# Reading substitutions in a nanobody against a DUF934 protein

The target is a DUF934 domain-containing protein from Paracoccaceae.

Target sequence: MNENVIVRDDGFHADDWTGAMFEIDPAAEIDLDAALAAPLVRVAFAAMTDGRGFTIARRLRAAGFTGRLRALGPLVSDQYRHARKTGFDEIEIPPALAARQPEAEWLRAAARSRRDHRSLIHGLDATRK

Starting nanobody, numbered sequentially rather than by an antibody scheme: EVQLVESGGGLVQPGGSLTLSCAASGFTISFYAMAWYRQAPGKKRELVAGITRTGSTLMADSVKGRFTISRDNAKNSVYLQMNSLRAEDTAVYYCAAGRRGSFDEDSIDYWGQGTLVTVSS

Predicted starting complex, target first:
Amino acid sequence: MNENVIVRDDGFHADDWTGAMFEIDPAAEIDLDAALAAPLVRVAFAAMTDGRGFTIARRLRAAGFTGRLRALGPLVSDQYRHARKTGFDEIEIPPALAARQPEAEWLRAAARSRRDHRSLIHGLDATRK
Amino acid sequence: EVQLVESGGGLVQPGGSLTLSCAASGFTISFYAMAWYRQAPGKKRELVAGITRTGSTLMADSVKGRFTISRDNAKNSVYLQMNSLRAEDTAVYYCAAGRRGSFDEDSIDYWGQGTLVTVSS
């Protein structure tokens, strides 16, 4: 398999990150000093039912991490809203999962999160005319 | 005024070693996260290694096991020990300092002018 897919609020992207990143295995000891200093932290999920990655994301953001925070799946589109709320900027998924859950499912999940709050406040469609 | 001055670059054969030094003046590095970036011709500048104020380190996968970053706050200096050098390590190497404690390029307050490392047969 050549490339995983990066999922953000606006859909699928190729992964174009180069250089150092801090990788977290939730089952291992975490060097929080190095993680907080890194430009990108990538938190691995062993399975979609493994909630430890969400706890780690909350810890990092509460400790003041301002860099890019990535969840490495297997996560499914229904988890996108929760991942964003816990502090992840993006989800990295294998190509097989991207084939089974295409971009439209992920966009619908992302829009549900934004629309629950932002649509009530901003009325973005009304201002575009 | 604030300066970061790199030294120790040069021409080296594959498999060789170099030590890069970065001497800071105009500020004390003890309050900064320190990093080495590199830029090869035609490529984006990339984070090679970082060291936090407390000594925790981060290394790019491409240099793990070959490069070591260290700091000496008493000498106001940062070092990059480069072993088992390869042709793909050829680049201009830049010392960087981030006051907020981050190695992220957007968080860097001070950059050195760079030192060239060439790895060639």

Nothing here is measured; every structure and every effect on binding is a computed prediction.

## 1. R99E/D104G

In the binder's CDR3, R99 has no lasting target contact, while D104 rests against target P39. Does R99E/D104G weaken the interaction?

No, the predicted interaction tightens, and this variant becomes the parent sequence. E99 also makes no lasting contact, and G104 only grazes target A37 and P39, but binder S102 now packs against A37, and binder F103 against P39. Glycine may let the loop settle closer, though either substitution could be responsible.

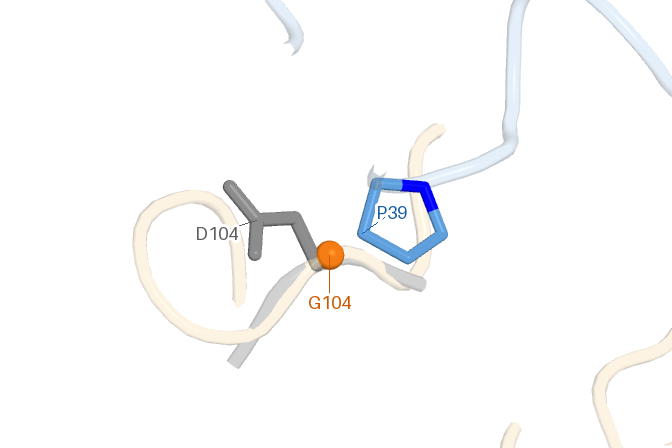
D104G beside target P39, with the old side chain gray, the new residue orange and the target blue. Only one of the repeated predictions is pictured each time, with dashes for its possible hydrogen bonds; the description keeps to bonds found in a majority of the models.

## 2. T52S/L58K

In CDR2, T52 hydrogen-bonds to target D33, and L58 lies across target A20, M21, F22 and A38. Would dropping T52S/L58K from the panel mean missing a better binder?

No, predicted binding declines sharply, and no reliable pose emerges. A charged lysine probably suits that hydrophobic patch poorly, although losing the methyl group of T52 may also matter.

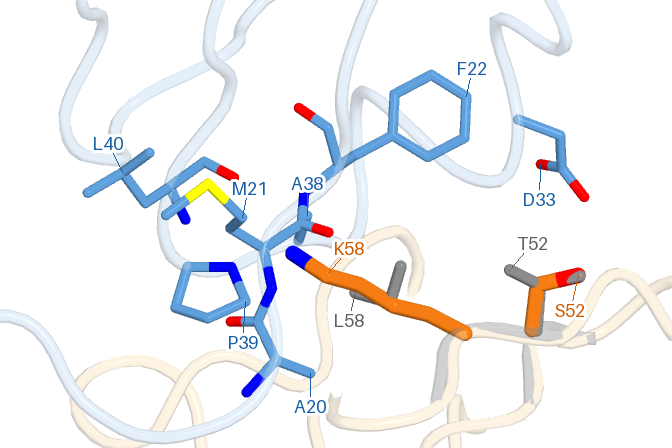
T52S/L58K laid onto the parent's pose, near target A20, M21, F22, D33 and A38.

## 3. T54K/L58F

Binder T54 also hydrogen-bonds to target D33, while binder L58 covers the hydrophobic patch. Assume T54K/L58F is introduced. Is binding predicted to drop?

Yes, it is predicted to drop. K54 touches D33 without the hydrogen bond, and F58 misses target A38. The framework loses its contacts with target G19 and the backbone hydrogen bond from its L47 to target A20. Added bulk may be prying the surfaces apart.

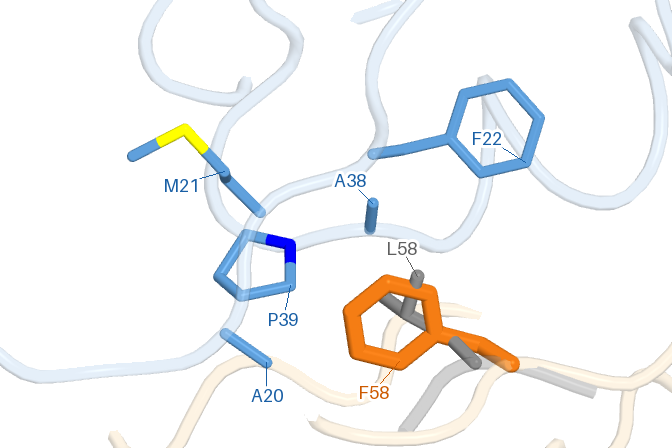
L58F among target A20, M21, F22, A38 and P39.

## 4. L58F/G101I

Now pair the same substitution on the patch with one at CDR3's G101, which brushes target A37. Does L58F/G101I retain less affinity than the parent sequence?

Yes, it is predicted to retain far less, and it cannot be placed on the target with confidence. Both side chains grow, so crowding at either site is plausible.

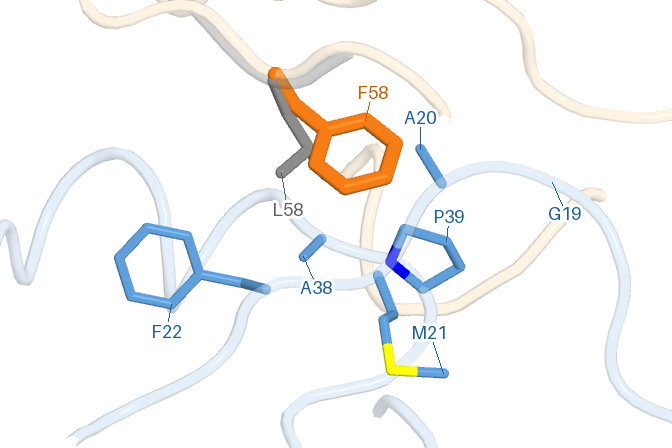
L58F laid onto the parent's pose, beside target A20, M21, F22 and A38.

## 5. G101I/F103V

Binder G101 only skims target A37, but binder F103 bonds to it backbone to backbone and packs against target A37, A38 and P39. Does G101I/F103V weaken the interaction?

Yes, the modelled interaction weakens greatly, leaving no dependable pose. Valine may be too short to replace the aromatic ring, and isoleucine may distort the loop.

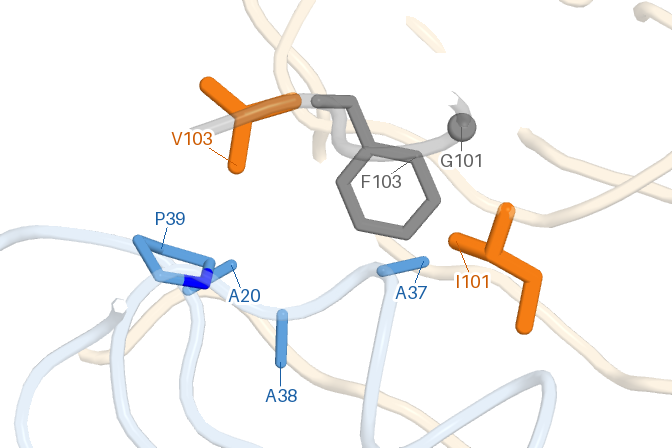
G101I/F103V with target A20, A37, A38 and P39.

## 6. T52H

Binder T52 both touches target D33 and hydrogen-bonds to it. If we set T52H aside, do we miss a better binder?

No, predicted binding declines. H52 leans on target D33 and A34 without the hydrogen bond. Binder T54 switches its bond from target D33 to D31, and binder L58 loses target A20. The larger ring seems to shift CDR2 out of register.

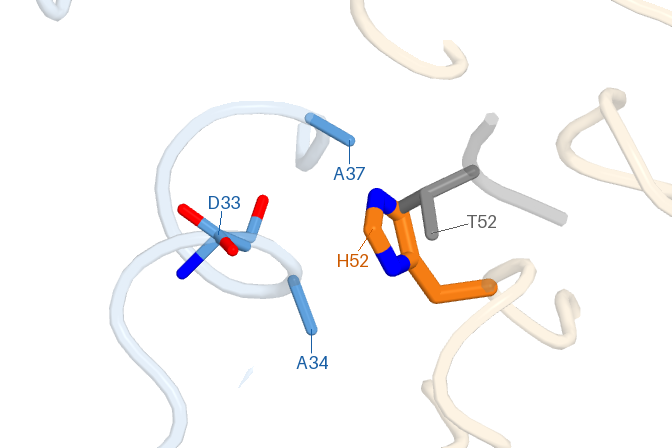
T52H next to target D33, A34 and A37.

## 7. M59Y/G104N

M59 in CDR2 scarcely reaches target A20, and binder G104 lightly touches target A37 and P39. Suppose we introduce M59Y/G104N. Is binding expected to fall?

Yes, it is expected to fall. Y59 remains marginal, while N104 rests against P39 as the original aspartate did. Position 104 may prefer glycine's flexibility to an extra contact, but the tyrosine cannot be ruled out.

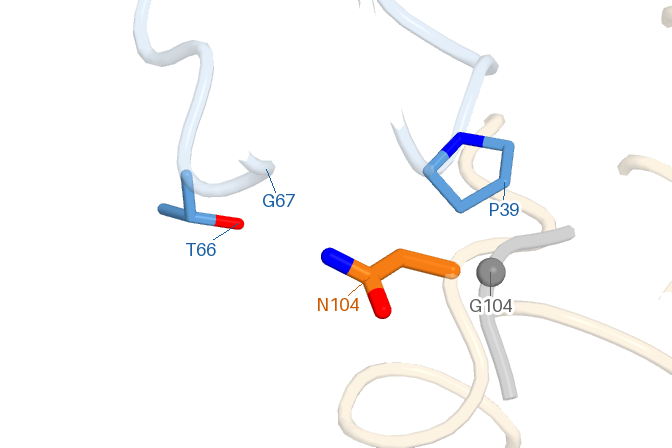
G104N near target P39, T66 and G67.

## 8. G101V

Binder G101 makes only glancing contact with target A37. Does G101V alone hold less affinity than the parent sequence?

Yes, its computed affinity is far lower, with no trustworthy pose. This time position 101 is isolated. The loop probably needs glycine's small size or unusual backbone angles, which could also explain both G101I variants.

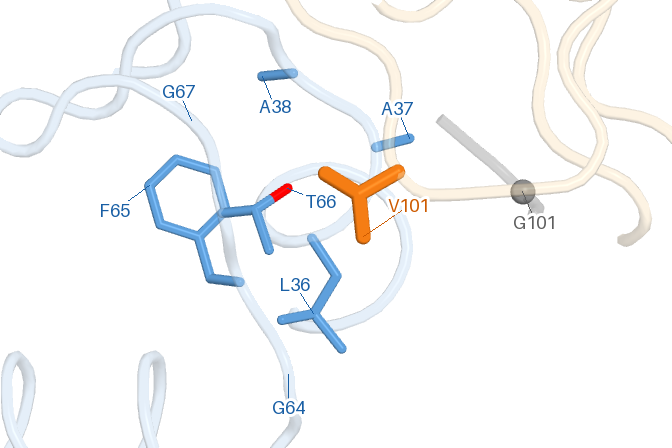
G101V laid onto the parent's pose, near target L36, A37, G64 and T66.

## 9. T54H

Return to the hydrogen bond between binder T54 and target D33. Does T54H loosen the interaction?

No, the predicted interaction is essentially unaffected, and the parent sequence stays. H54 packs against D33 and preserves the hydrogen bond. This position apparently accepts a larger residue that can still make that bond.

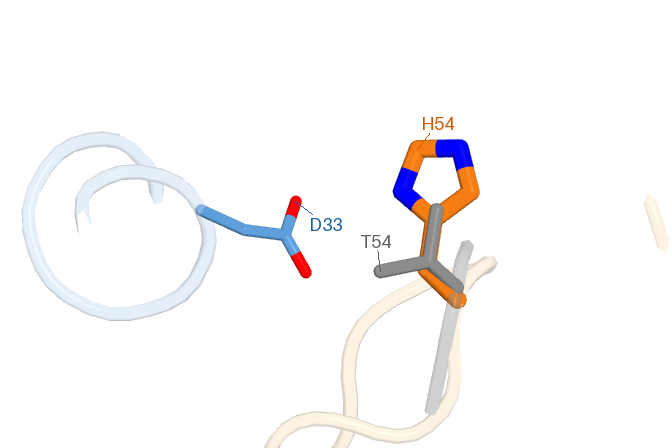
T54H beside target D33.

## 10. T54R/G104Y

Binder T54 bonds to target D33, and binder G104 sits at the edge of target A37 and P39. Would leaving out T54R/G104Y cost us a better binder?

No, predicted binding falls steeply, and no convincing pose is found. Arginine complements aspartate in charge but may be too long here, and tyrosine may crowd CDR3. Their effects cannot be separated.

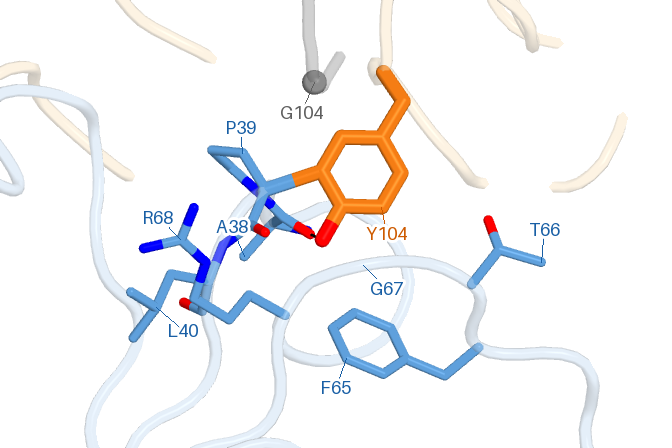
G104Y with target A38, P39, L40, T66 and R68.

## 11. S102R

In CDR3, S102 touches target A37 and hydrogen-bonds to its backbone. With S102R in place, is binding predicted to drop?

No, it is predicted to stay about level, so the parent keeps serine. R102 still touches A37 but bonds instead to target T66 and the backbone of target G64. The new bonds may simply offset the lost one.

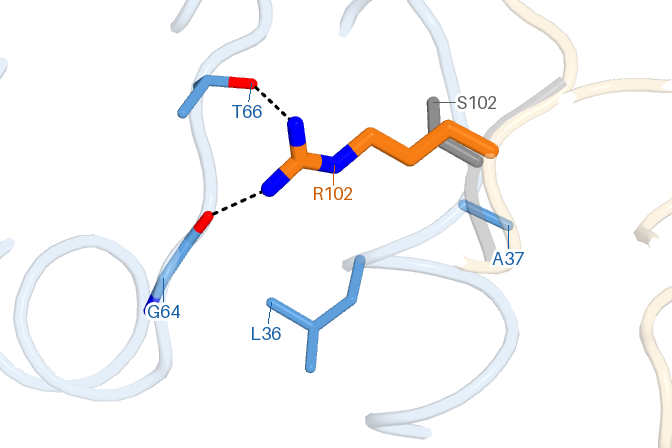
S102R among target L36, A37, G64 and T66.

## 12. S30E/T54S

S30 in CDR1 has no steady partner on the target, whereas binder T54 bonds to target D33. Does S30E/T54S retain less affinity than the parent sequence?

No, it is predicted to hold more, and both substitutions are carried forward. S54 keeps the bond, E30 finds no partner, and binder F103 loses target P39. Serine's hydroxyl appears sufficient, but these contacts do not explain the gain.

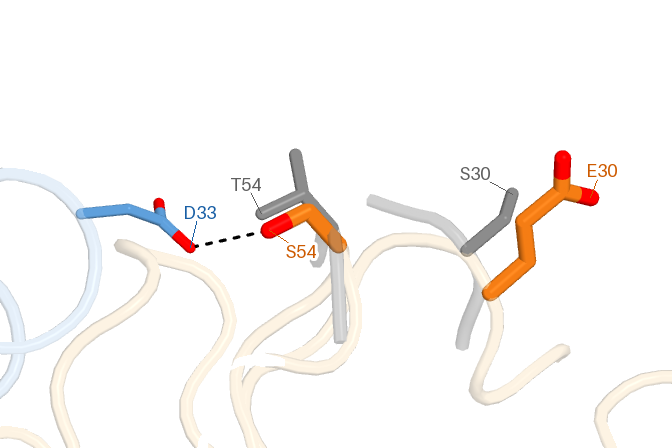
S30E/T54S, shown with target D33.

## 13. T52P/S54I

The hydroxyls of binder T52 and S54 both engage target D33. Does T52P/S54I weaken the interaction?

Yes, the predicted interaction is much weaker, and the pose is uncertain. Neither new side chain can donate a hydrogen bond, which probably leaves the carboxylate of D33 unsatisfied. Proline may also bend the loop.

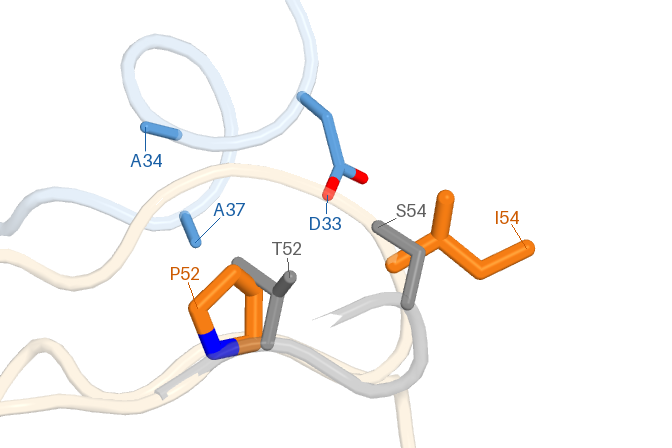
T52P/S54I laid onto the parent's pose, beside target D33, A34 and A37.

## 14. L58D/G101P

Binder L58 covers the patch around target F22, and binder G101 grazes target A37. If we skip L58D/G101P, do we overlook a better binder?

No, modelled binding declines. The nanobody adopts a different pose, with its D58 at target M48 and T49 and its P101 at target Q79 and H82. A charge on the patch and a stiffened loop plausibly disfavor the original site.

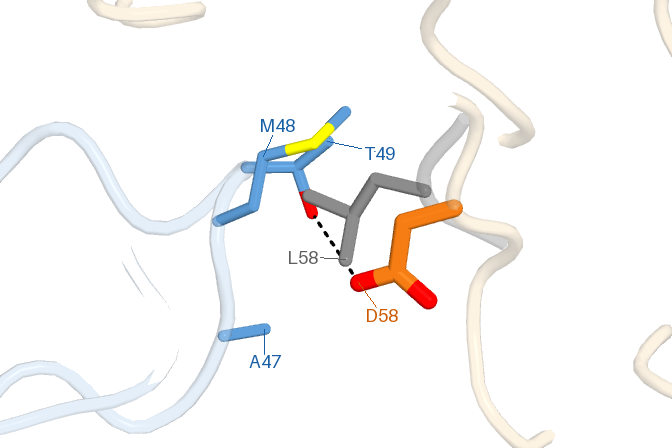
L58D near target A47, M48 and T49, with the parent laid onto the variant's pose.

## 15. G98S

G98 in CDR3 makes no persistent target contact. Assume G98S is introduced. Is binding predicted to drop?

No, it is predicted to rise, and the substitution is kept. S98 makes no persistent contact either. Elsewhere, binder S56 gains packing against target D33, while binder S102 loses its packing against target A37. Serine might steady the loop's base, but the contacts offer no clear explanation.

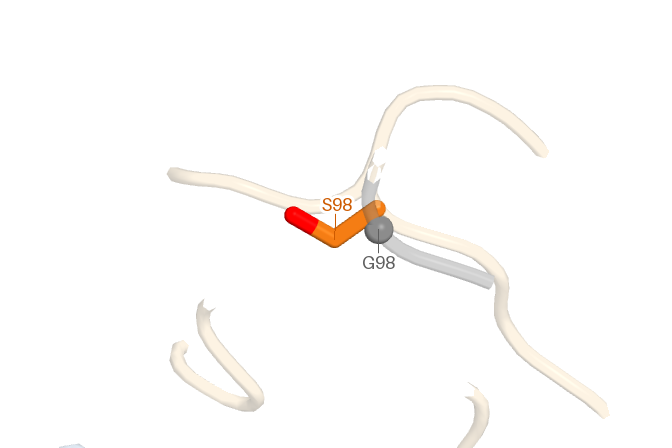
G98S in the binder, with no target residue near enough to be drawn.

## What the target asks of a binder

The best design overall carries S30E/T54S/G98S/R99E/D104G. It has a confidently modelled interface and is predicted to bind far better than the start.

Final sequence: EVQLVESGGGLVQPGGSLTLSCAASGFTIEFYAMAWYRQAPGKKRELVAGITRSGSTLMADSVKGRFTISRDNAKNSVYLQMNSLRAEDTAVYYCAASERGSFGEDSIDYWGQGTLVTVSS

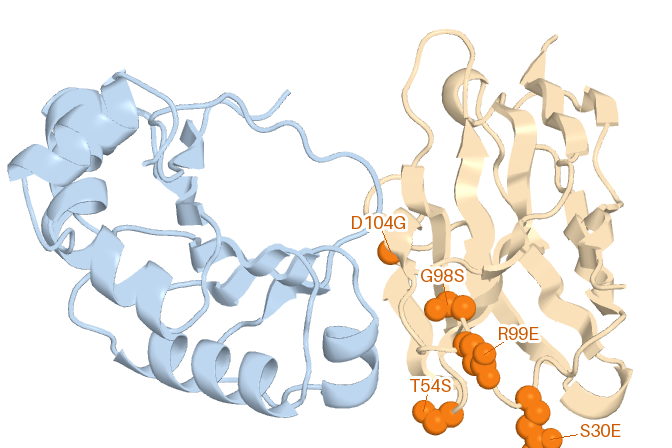
The whole final complex, with the target pale blue, the binder pale orange and side chains that differ from the start as orange spheres.

The predictions favor small hydrogen-bond donors facing the target's aspartates: binder T52, S54 and S56 all bond to target D33, and S56 also to target D31. Histidine is tolerated at 54 but disfavored at 52. The hydrophobic patch of target A20, M21, F22 and A38 is best served by leucine at binder position 58, with framework E46, L47 and A60 resting along the target's T18–A20 loop.

In CDR3, the predictions favor keeping S102 and F103 bonded to the backbone of target A37, flanked by glycine at 101 and probably at 104. Arginine is acceptable at 102. Away from direct contact, serine is favored at 98, while the separate contributions of binder E30 and E99 remain unknown.

The predictions argue against replacing binder G101. On the less certain evidence of paired substitutions, they also disfavor charge or extra bulk at 58, nonpolar side chains at 52 and 54, lysine or arginine at 54, and large residues at 104.